# Tuning a helical minibinder against a PTS EIIA domain

An isoleucine on a target loop reaches between the second and third helices of a 63-residue minibinder. The target is a bacterial PTS EIIA type-2 domain-containing protein. Every structure and effect on binding described here is computed, and none is measured at the bench.

Target sequence: MNLFSLLDKVTVLPNFVVGSKKELINALVDSLEEKMESAEQLEEVRKAVFERESIMSTGVGKGLAIPHAKTPAVNENLAAFALLKEPLNFDSIDKEPVRLVFLLVGPETNNSQHIKLLSRISRLMNSGSFREKILDCSSTEEILTAFQDEEEKYFVS

Starting binder: MEEEDLDELERRAERALENVLRNKRLPKERRRRLRRMARAYVRSGNEENIFFFLIILYFIANQ

Predicted starting complex, target first:
């Protein structure tokens, strides 16, 4: 399963304005609402993501954060992405603010798919040219196309 | 799926951390943060957290 297939028009937030880490995580979780069977499931996802973030920041450096969680509230991997209009403090390892935020939520089952997806996000986003390409996008469609194009360079099956 | 996967991941994280600390000129504060993170991952006993630490080290090593 590739990253492009996990994203769609409602889970990609272009030119997003937010004043805090809390507001950002809430907005990303809210974008998954249509994927939920109930408001209770969405709230369990929200709880899981905030609990994971509280252990240690998911700001990995170079303007990227990957908030994530596993929870029994979902039965498949779900993703959302935000391109922030302004840099936001995320307590990243390199102390740099973030503009690129990729949320990943997956089922509690012990499978390697969640880990493979986190690794794939990291590999794509470590490319400086790819990060600049995303930072220059202004619409959901541009962002989705950029992810699709970049993933096709690395994956054939 | 097995205990050996977690042990292997821990060994990978330890080797990767040592390599980064030996081969990258990092500020003292960042080295301290990495060591605190490594201890937190061991305390958690959680495979996903250890793997995420590997991702952070990957970003540092490939800058």
């Amino acid at each position: 399963m590739n990253l492009f297939s996990l994203l769609d028009k409602v889970t990609v937030l272009p030119n997003f304005v937010v004043g805090s880490k809390k507001e950002l995580i809430n907005a990303l979780v809210d974008s998954l609402e249509e994927k939920m069977e109930s408001a209770e499931q969405l709230e369990e996802v929200r709880k899981a993501v905030f609990e994971r973030e509280s252990i240690m920041s998911t700001g990995v450096g170079k303007g990227l954060a990957i908030p994530h969680a596993k929870t029994p509230a979902v039965n498949e991997n779900l993703a959302a992405f935000a391109l922030l209009k302004e840099p936001l403090n995320f307590d990243s390892i390199d102390k740099e603010p973030v503009r690129l935020v990729f949320l990943l939520v997956g089922p509690e089952t012990n499978n390697s798919q969640h880990i493979k997806l986190l690794s794939r996000i990291s590999r794509l986003m470590n490319s400086g040219s790819f990060r600049e390409k995303i930072l220059d996008c202004s619409s959901t469609e541009e962002i989705l196309t950029a992810f699709q194009d970049e993933e096709e360079k690395y994956f054939v099956s | 799926m097995e205990e050996e996967d977690l042990d292997e991941l821990e060994r990978r994280a330890e080797r990767a951390l040592e390599n980064v600390l030996r081969n990258k000129r990092l500020p003292k504060e960042r080295r301290r943060r990495l060591r605190r993170m490594a201890r937190a991952y061991v305390r958690s006993g959680n495979e996903e957290n250890i793997f995420f630490f590997l991702i952070i080290l990957y970003f540092i090593a490939n800058q």

That isoleucine is target Ile93. Binder helix 2 covers it along with target Met56, while helix 3 runs past target Ile115, Leu118 and Val60 toward target Lys62 and Asn126. Each trial mutates the incumbent, the best design so far. Residues belong to the binder unless marked as the target's.

## Helix 3 and the distant N-terminus

Trial 1 applies Phe51Val to the starting design and is predicted to favor binding. The helix 3 phenylalanine lies against target Ile115 and Ser119, whereas valine keeps only the contact with target Ile115. A compact hydrophobic group may fit more comfortably against this target helix than a ring does. Val51 is carried forward.

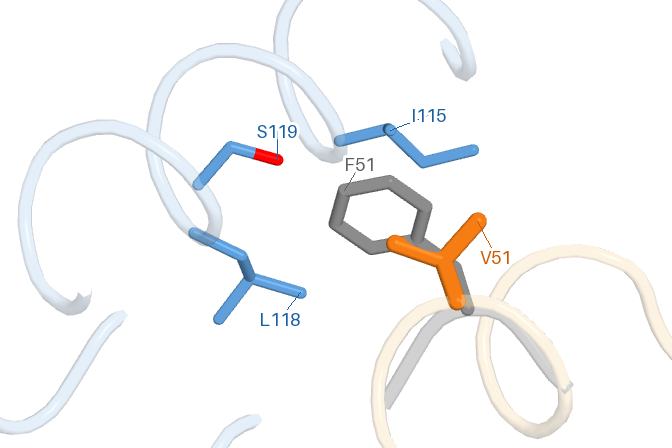
Phe51Val beside target Ile115, Leu118 and Ser119, with the old side chain gray, the new one orange and target residues blue. Only one of the repeated predictions is pictured each time, with dashes for its possible hydrogen bonds; the text counts only contacts that most of the models share.

Trial 2 makes Glu2Ala, which roughly matches the incumbent in predicted binding. Neither side chain holds a lasting contact with the target from the N-terminal loop, which probably explains the indifference. Glu2 stays.

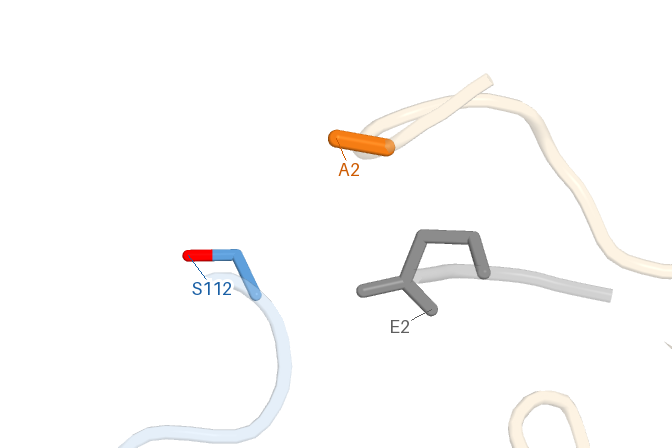
Glu2Ala with target Ser112, the old binder overlaid on the new pose.

Trial 3 is Glu48Ala, and the prediction, in a word, is worse. Early in helix 3, the glutamate hydrogen-bonds to target His114 and rests against it and target Leu118. Alanine only grazes target Asn111 and Ile115, and a backbone hydrogen bond between Asn62 and target Lys62 also disappears. In this incumbent, nothing seems to make up for those losses, and the mutation is dropped.

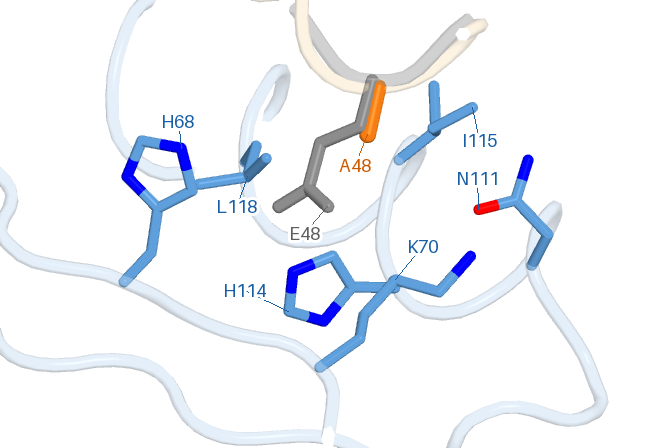
Glu48Ala among target Asn111, His114, Ile115 and Leu118.

In trial 4, Glu48Asp with Ile55Phe is predicted to be strongly detrimental to binding. The shorter acid trades target His114 and Leu118 for a salt bridge to target Lys70. Midway along helix 3, the new ring keeps target Leu118 but exchanges target Ser122 for Ile115 and Ser119. Glu47, Ile56 and Tyr58 all lose packing, suggesting a displaced helix, though neither mutation can be blamed alone. Both are discarded.

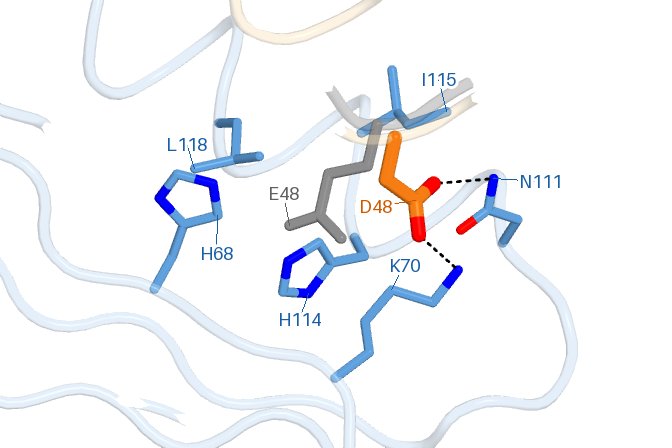
Glu48Asp near target Lys70, His114 and Leu118.

## The target loops around Ile93 and Lys62

In trial 5, Arg30Asn with Leu34Phe makes for a far worse predicted binder. On helix 2, the long arginine lies across target Ile93 and Asp94, while asparagine scarcely reaches target Asp94 and Lys95. Phe34 meets target Ile93 as leucine does, but Arg33 loses its packing there. Lost reach, added bulk or both may unsettle the fit around this loop. The incumbent stands.

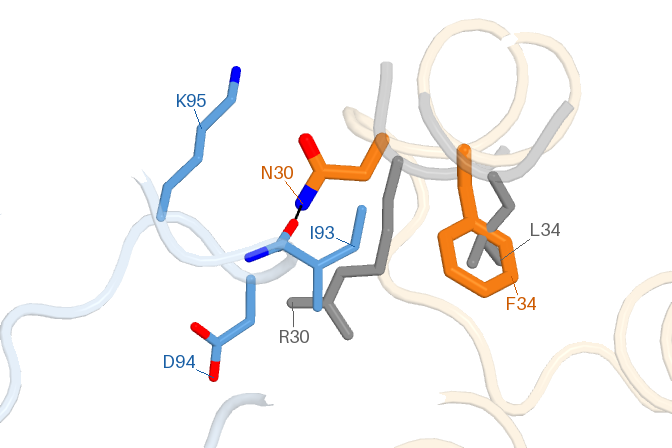
Arg30Asn and Leu34Phe beside target Ile93, Asp94 and Lys95.

Trial 6 pairs Asn46Asp with Asn62Ser, and predicted affinity rises. At the end of helix 3, serine preserves the backbone hydrogen bond to target Lys62 and adds hydrogen bonds to target Lys62 and Asn126. Position 46, in the loop before that helix, has no persistent target contact in either form. The small hydroxyl is thus the more visible explanation, although the trial does not isolate it. Both mutations are kept.

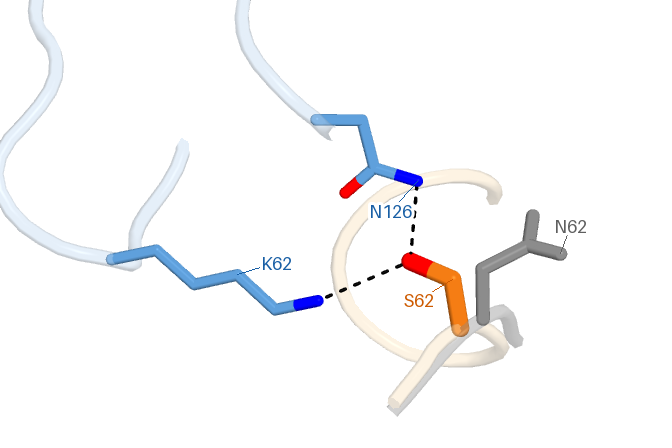
Asn62Ser with target Lys62 and Asn126.

Applied to the incumbent in trial 7, Ile56Gln and Gln63Asn are predicted to disfavor binding. Ile56 in helix 3 touches target Val60 and Ile93. Glutamine keeps the former, loses the latter and hydrogen-bonds to the backbone of target Ser57. Arg30 and Arg33 also slip off target Ile93 as Met37 and Ile60 move onto it. Terminal residue 63 only brushes target Lys62 either way. A polar amide may suit this greasy patch poorly, and neither mutation is retained.

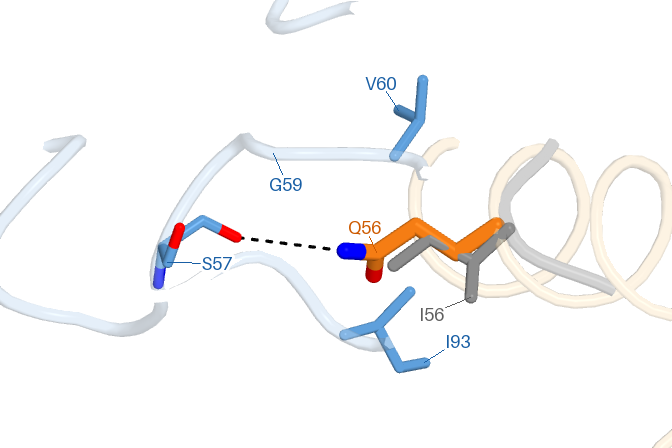
Ile56Gln near target Ser57, Val60 and Ile93.

## Helix 2 and the turn into helix 3

Trial 8 combines Leu34Tyr, Glu47Asp and Glu48Ala, a set predicted to underperform the incumbent by a wide margin. Beforehand, Leu34 touches target Ile93, Glu47 hydrogen-bonds to target Asn111, and Glu48 engages target Lys70 and His114. The mutant cannot be placed reliably on the target, so there are no new contacts to explain the decline. The set is discarded.

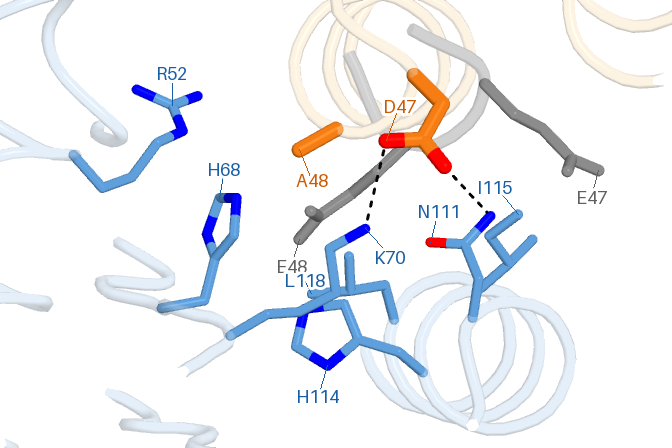
Glu48Ala and Glu47Asp with target Lys70, Asn111, His114 and Ile115.

Trial 9 is Tyr41Phe, and one word sums up its computed effect: neutral. Both rings lean from helix 2 onto target Met56, and phenylalanine also reaches the target's Ile55. The hydroxyl appears dispensable at this stage, but removing it brings no clear gain, so Tyr41 remains.

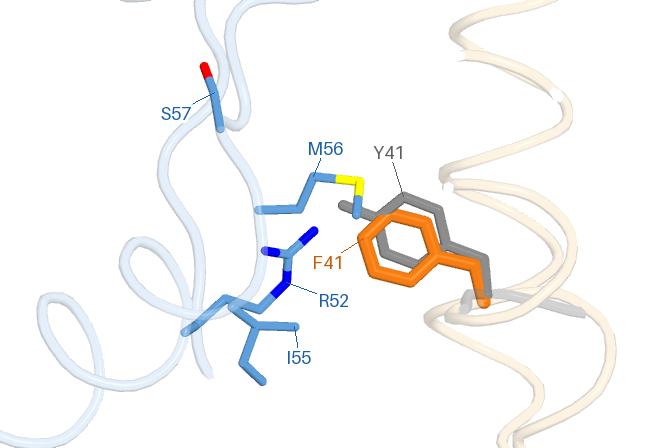
Tyr41Phe beside target Arg52, Ile55 and Met56.

For binding to the target, Met37Glu in trial 10 is modelled as detrimental. Either helix 2 side chain contacts target Met56. Elsewhere, Ala40 gains contact with that methionine and Arg30 loses target Ile93. The cost could come from placing a charge beside a nonpolar residue or from disturbing Arg30, and it may depend on the neighbors. Met37 stays.

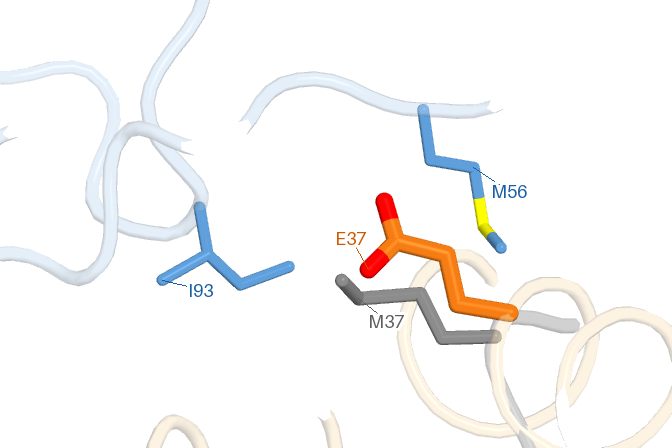
Met37Glu with target Met56 and Ile93.

In trial 11, Glu47Pro with Asn49Glu makes for a better predicted binder. Asn49 hardly reaches target Arg52, whereas glutamate lies against it, forms a salt bridge and hydrogen-bonds to target His68. Proline gives up the hydrogen bond to target Asn111 and most contact with target Ile115, but is often well tolerated at the start of a helix. Asp46 now pairs with target Lys70 as well. Better charge matching plausibly drives the gain, and both mutations enter the incumbent.

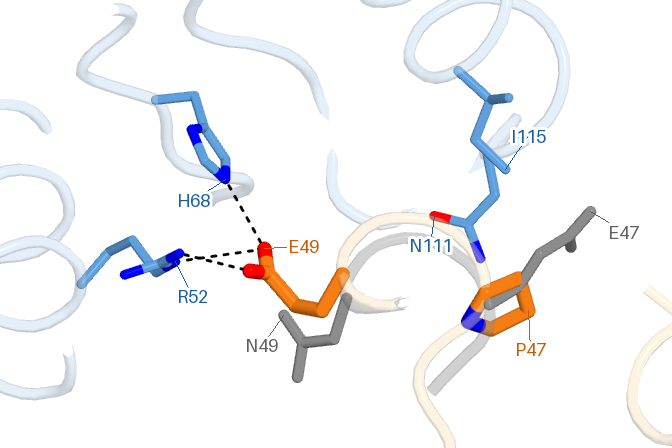
Asn49Glu and Glu47Pro among target Arg52, His68, Asn111 and Ile115.

Trial 12 brings Arg30Met with Met37Glu, leaving expected affinity about unchanged. Met30 covers target Ile93 and Asp94 as arginine does, without the hydrogen bond to the target backbone, and Glu37 still meets target Met56. Methionine may offset the penalty seen in trial 10, but the incumbent has also changed since then, so compensation is unproven. Neither mutation is adopted.

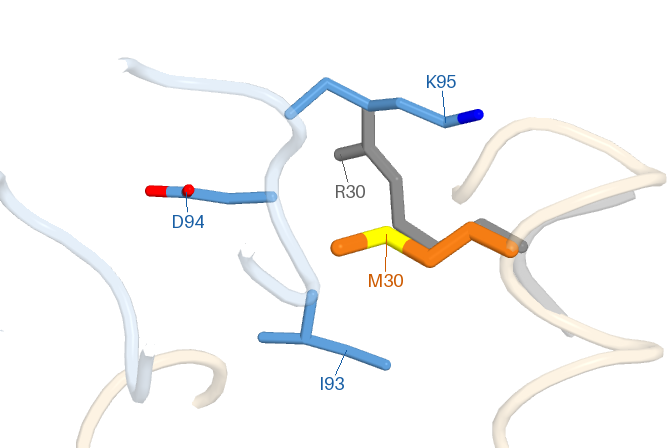
Arg30Met beside target Ile93, Asp94 and Lys95.

## Across the face of helices 2 and 3

Applied in trial 13, Leu34Tyr and Ser62Asn strongly disfavor predicted binding. Tyrosine still touches target Ile93, but Arg30 loses its hold on that residue, and the salt bridge from Asp46 to target Lys70 breaks. Asn62 replaces the serine's hydrogen-bond network with only a backbone hydrogen bond to target Asn126. Crowding at 34 and poorer polar pairing at 62 could both contribute. The incumbent is unchanged.

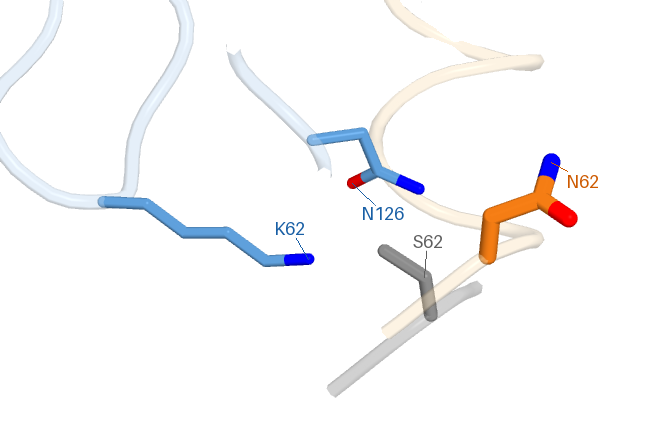
Ser62Asn with target Lys62 and Asn126.

Trial 14 sets Ile55Tyr and Ile60Arg against the incumbent, and the pair falls far short in predicted binding. Ile55 normally sits against target Leu118 and Ser122, and Ile60 against target Ile93. A bulky phenol and a charged group may fit these spots badly, but the mutant has no dependable bound model in which to check that idea. Both isoleucines stay.

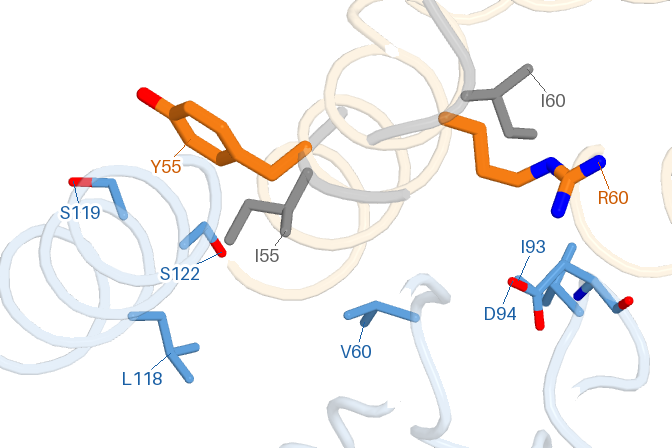
Ile55Tyr and Ile60Arg with target Val60, Ile93, Leu118 and Ser122.

Trial 15 joins Glu48Asp to Phe52Leu, and the computed verdict is much worse. Aspartate keeps the salt bridge to target Lys70 but loses the hydrogen bond to target His114. In helix 3, Phe52 spans target Thr58, Val60, Ile66 and His68, while leucine reaches only target Val60 and His68. An underfilled pocket is a reasonable inference, though the shortened acid may share the blame. Neither is kept.

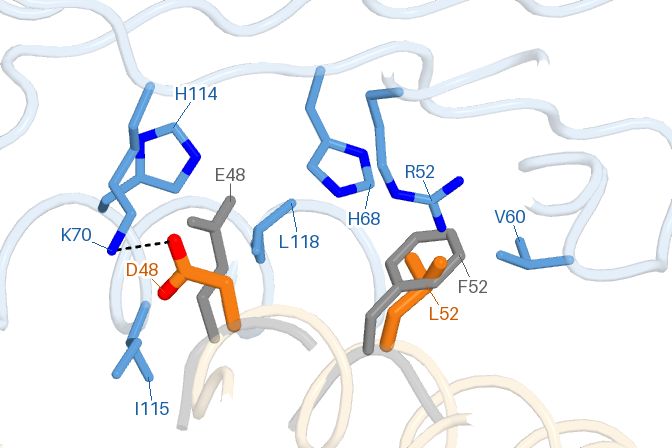
Glu48Asp and Phe52Leu among target Val60, His68, Lys70 and His114.

In trial 16, Glu29Ser, Glu48Ala and Tyr58Glu together are predicted to be beneficial. Position 29 in helix 2 makes no stable target contact before or after. Ala48 retains target Ile115 but gives up target Lys70, His114 and Leu118. Later in helix 3, Glu58 loses the tyrosine's hydrogen bond to target Asn126 and merely skims that residue and target Ser122. These contacts do not explain the gain. Alanine may be easier to tolerate than in trial 3 because Asp46 and Glu49 now serve the basic patch. All three mutations are carried forward.

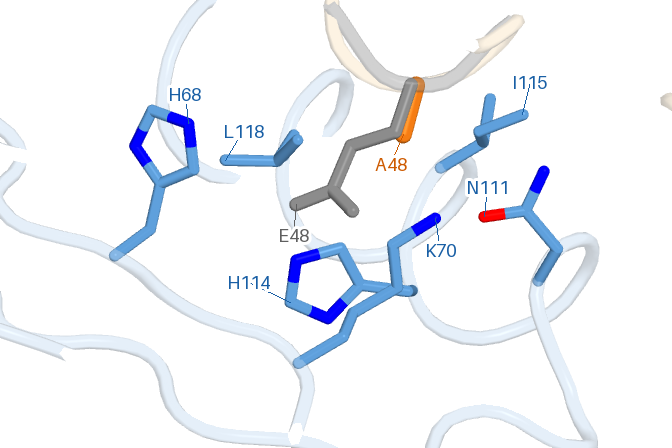
Glu48Ala near target Lys70, His114, Ile115 and Leu118.

In trial 17, Val20Leu with Ala40Ile makes for an essentially unchanged binder in the prediction. Position 20 in helix 1 stays out of the interface, and position 40 in helix 2 touches target Met56 with either side chain. Gln63 gains a hydrogen bond to target Asp94 without evident net benefit. The pair is set aside.

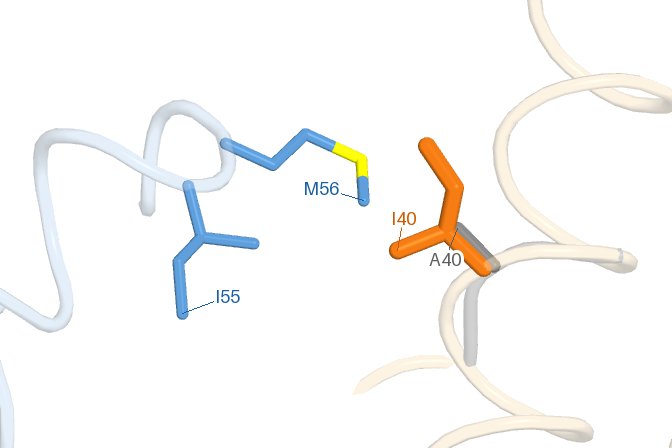
Ala40Ile beside target Ile55 and Met56.

## The assembled interface

The best design comes from trial 16 and carries Glu29Ser, Asn46Asp, Glu47Pro, Glu48Ala, Asn49Glu, Phe51Val, Tyr58Glu and Asn62Ser. It is predicted to bind far better than the starting design, and its interface is modelled with confidence.

Final binder: MEEEDLDELERRAERALENVLRNKRLPKSRRRRLRRMARAYVRSGDPAEIVFFLIILEFIASQ

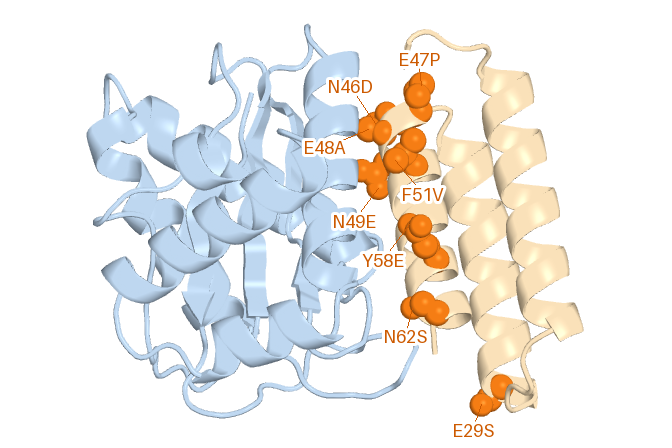
The whole final complex, with the target pale blue, the binder pale orange and side chains that differ from the start as orange spheres.

The predictions favor a hydrophobic stripe of closely fitted side chains along helix 3. Small Val51 meets target Ile115, aromatic Phe52 spreads over target Val60 and Ile66, and isoleucines 55, 56 and 60 cover target Leu118, Val60 and Ile93 respectively. Phe59, never varied, lies broadly against the region around target Leu64 and Met125. On helix 2, they favor a long side chain at 30 and leucine at 34 around target Ile93, with Met37 and a ring at 41 over target Met56. Arg33, also unvaried, pairs with target Asp91.

At the edges, the favored design offers acids at 46 and 49 to target Lys70 and Arg52, and serine at 62 to target Lys62 and Asn126. Alanine at 48 appears in an improved design only once those acids are present. The predictions argue against aromatic rings at 34 or 55, aspartate at 48, shorter side chains at 30 or 52, and polar replacements at 56 or 60, although each of these warnings rests on mutations made in combination.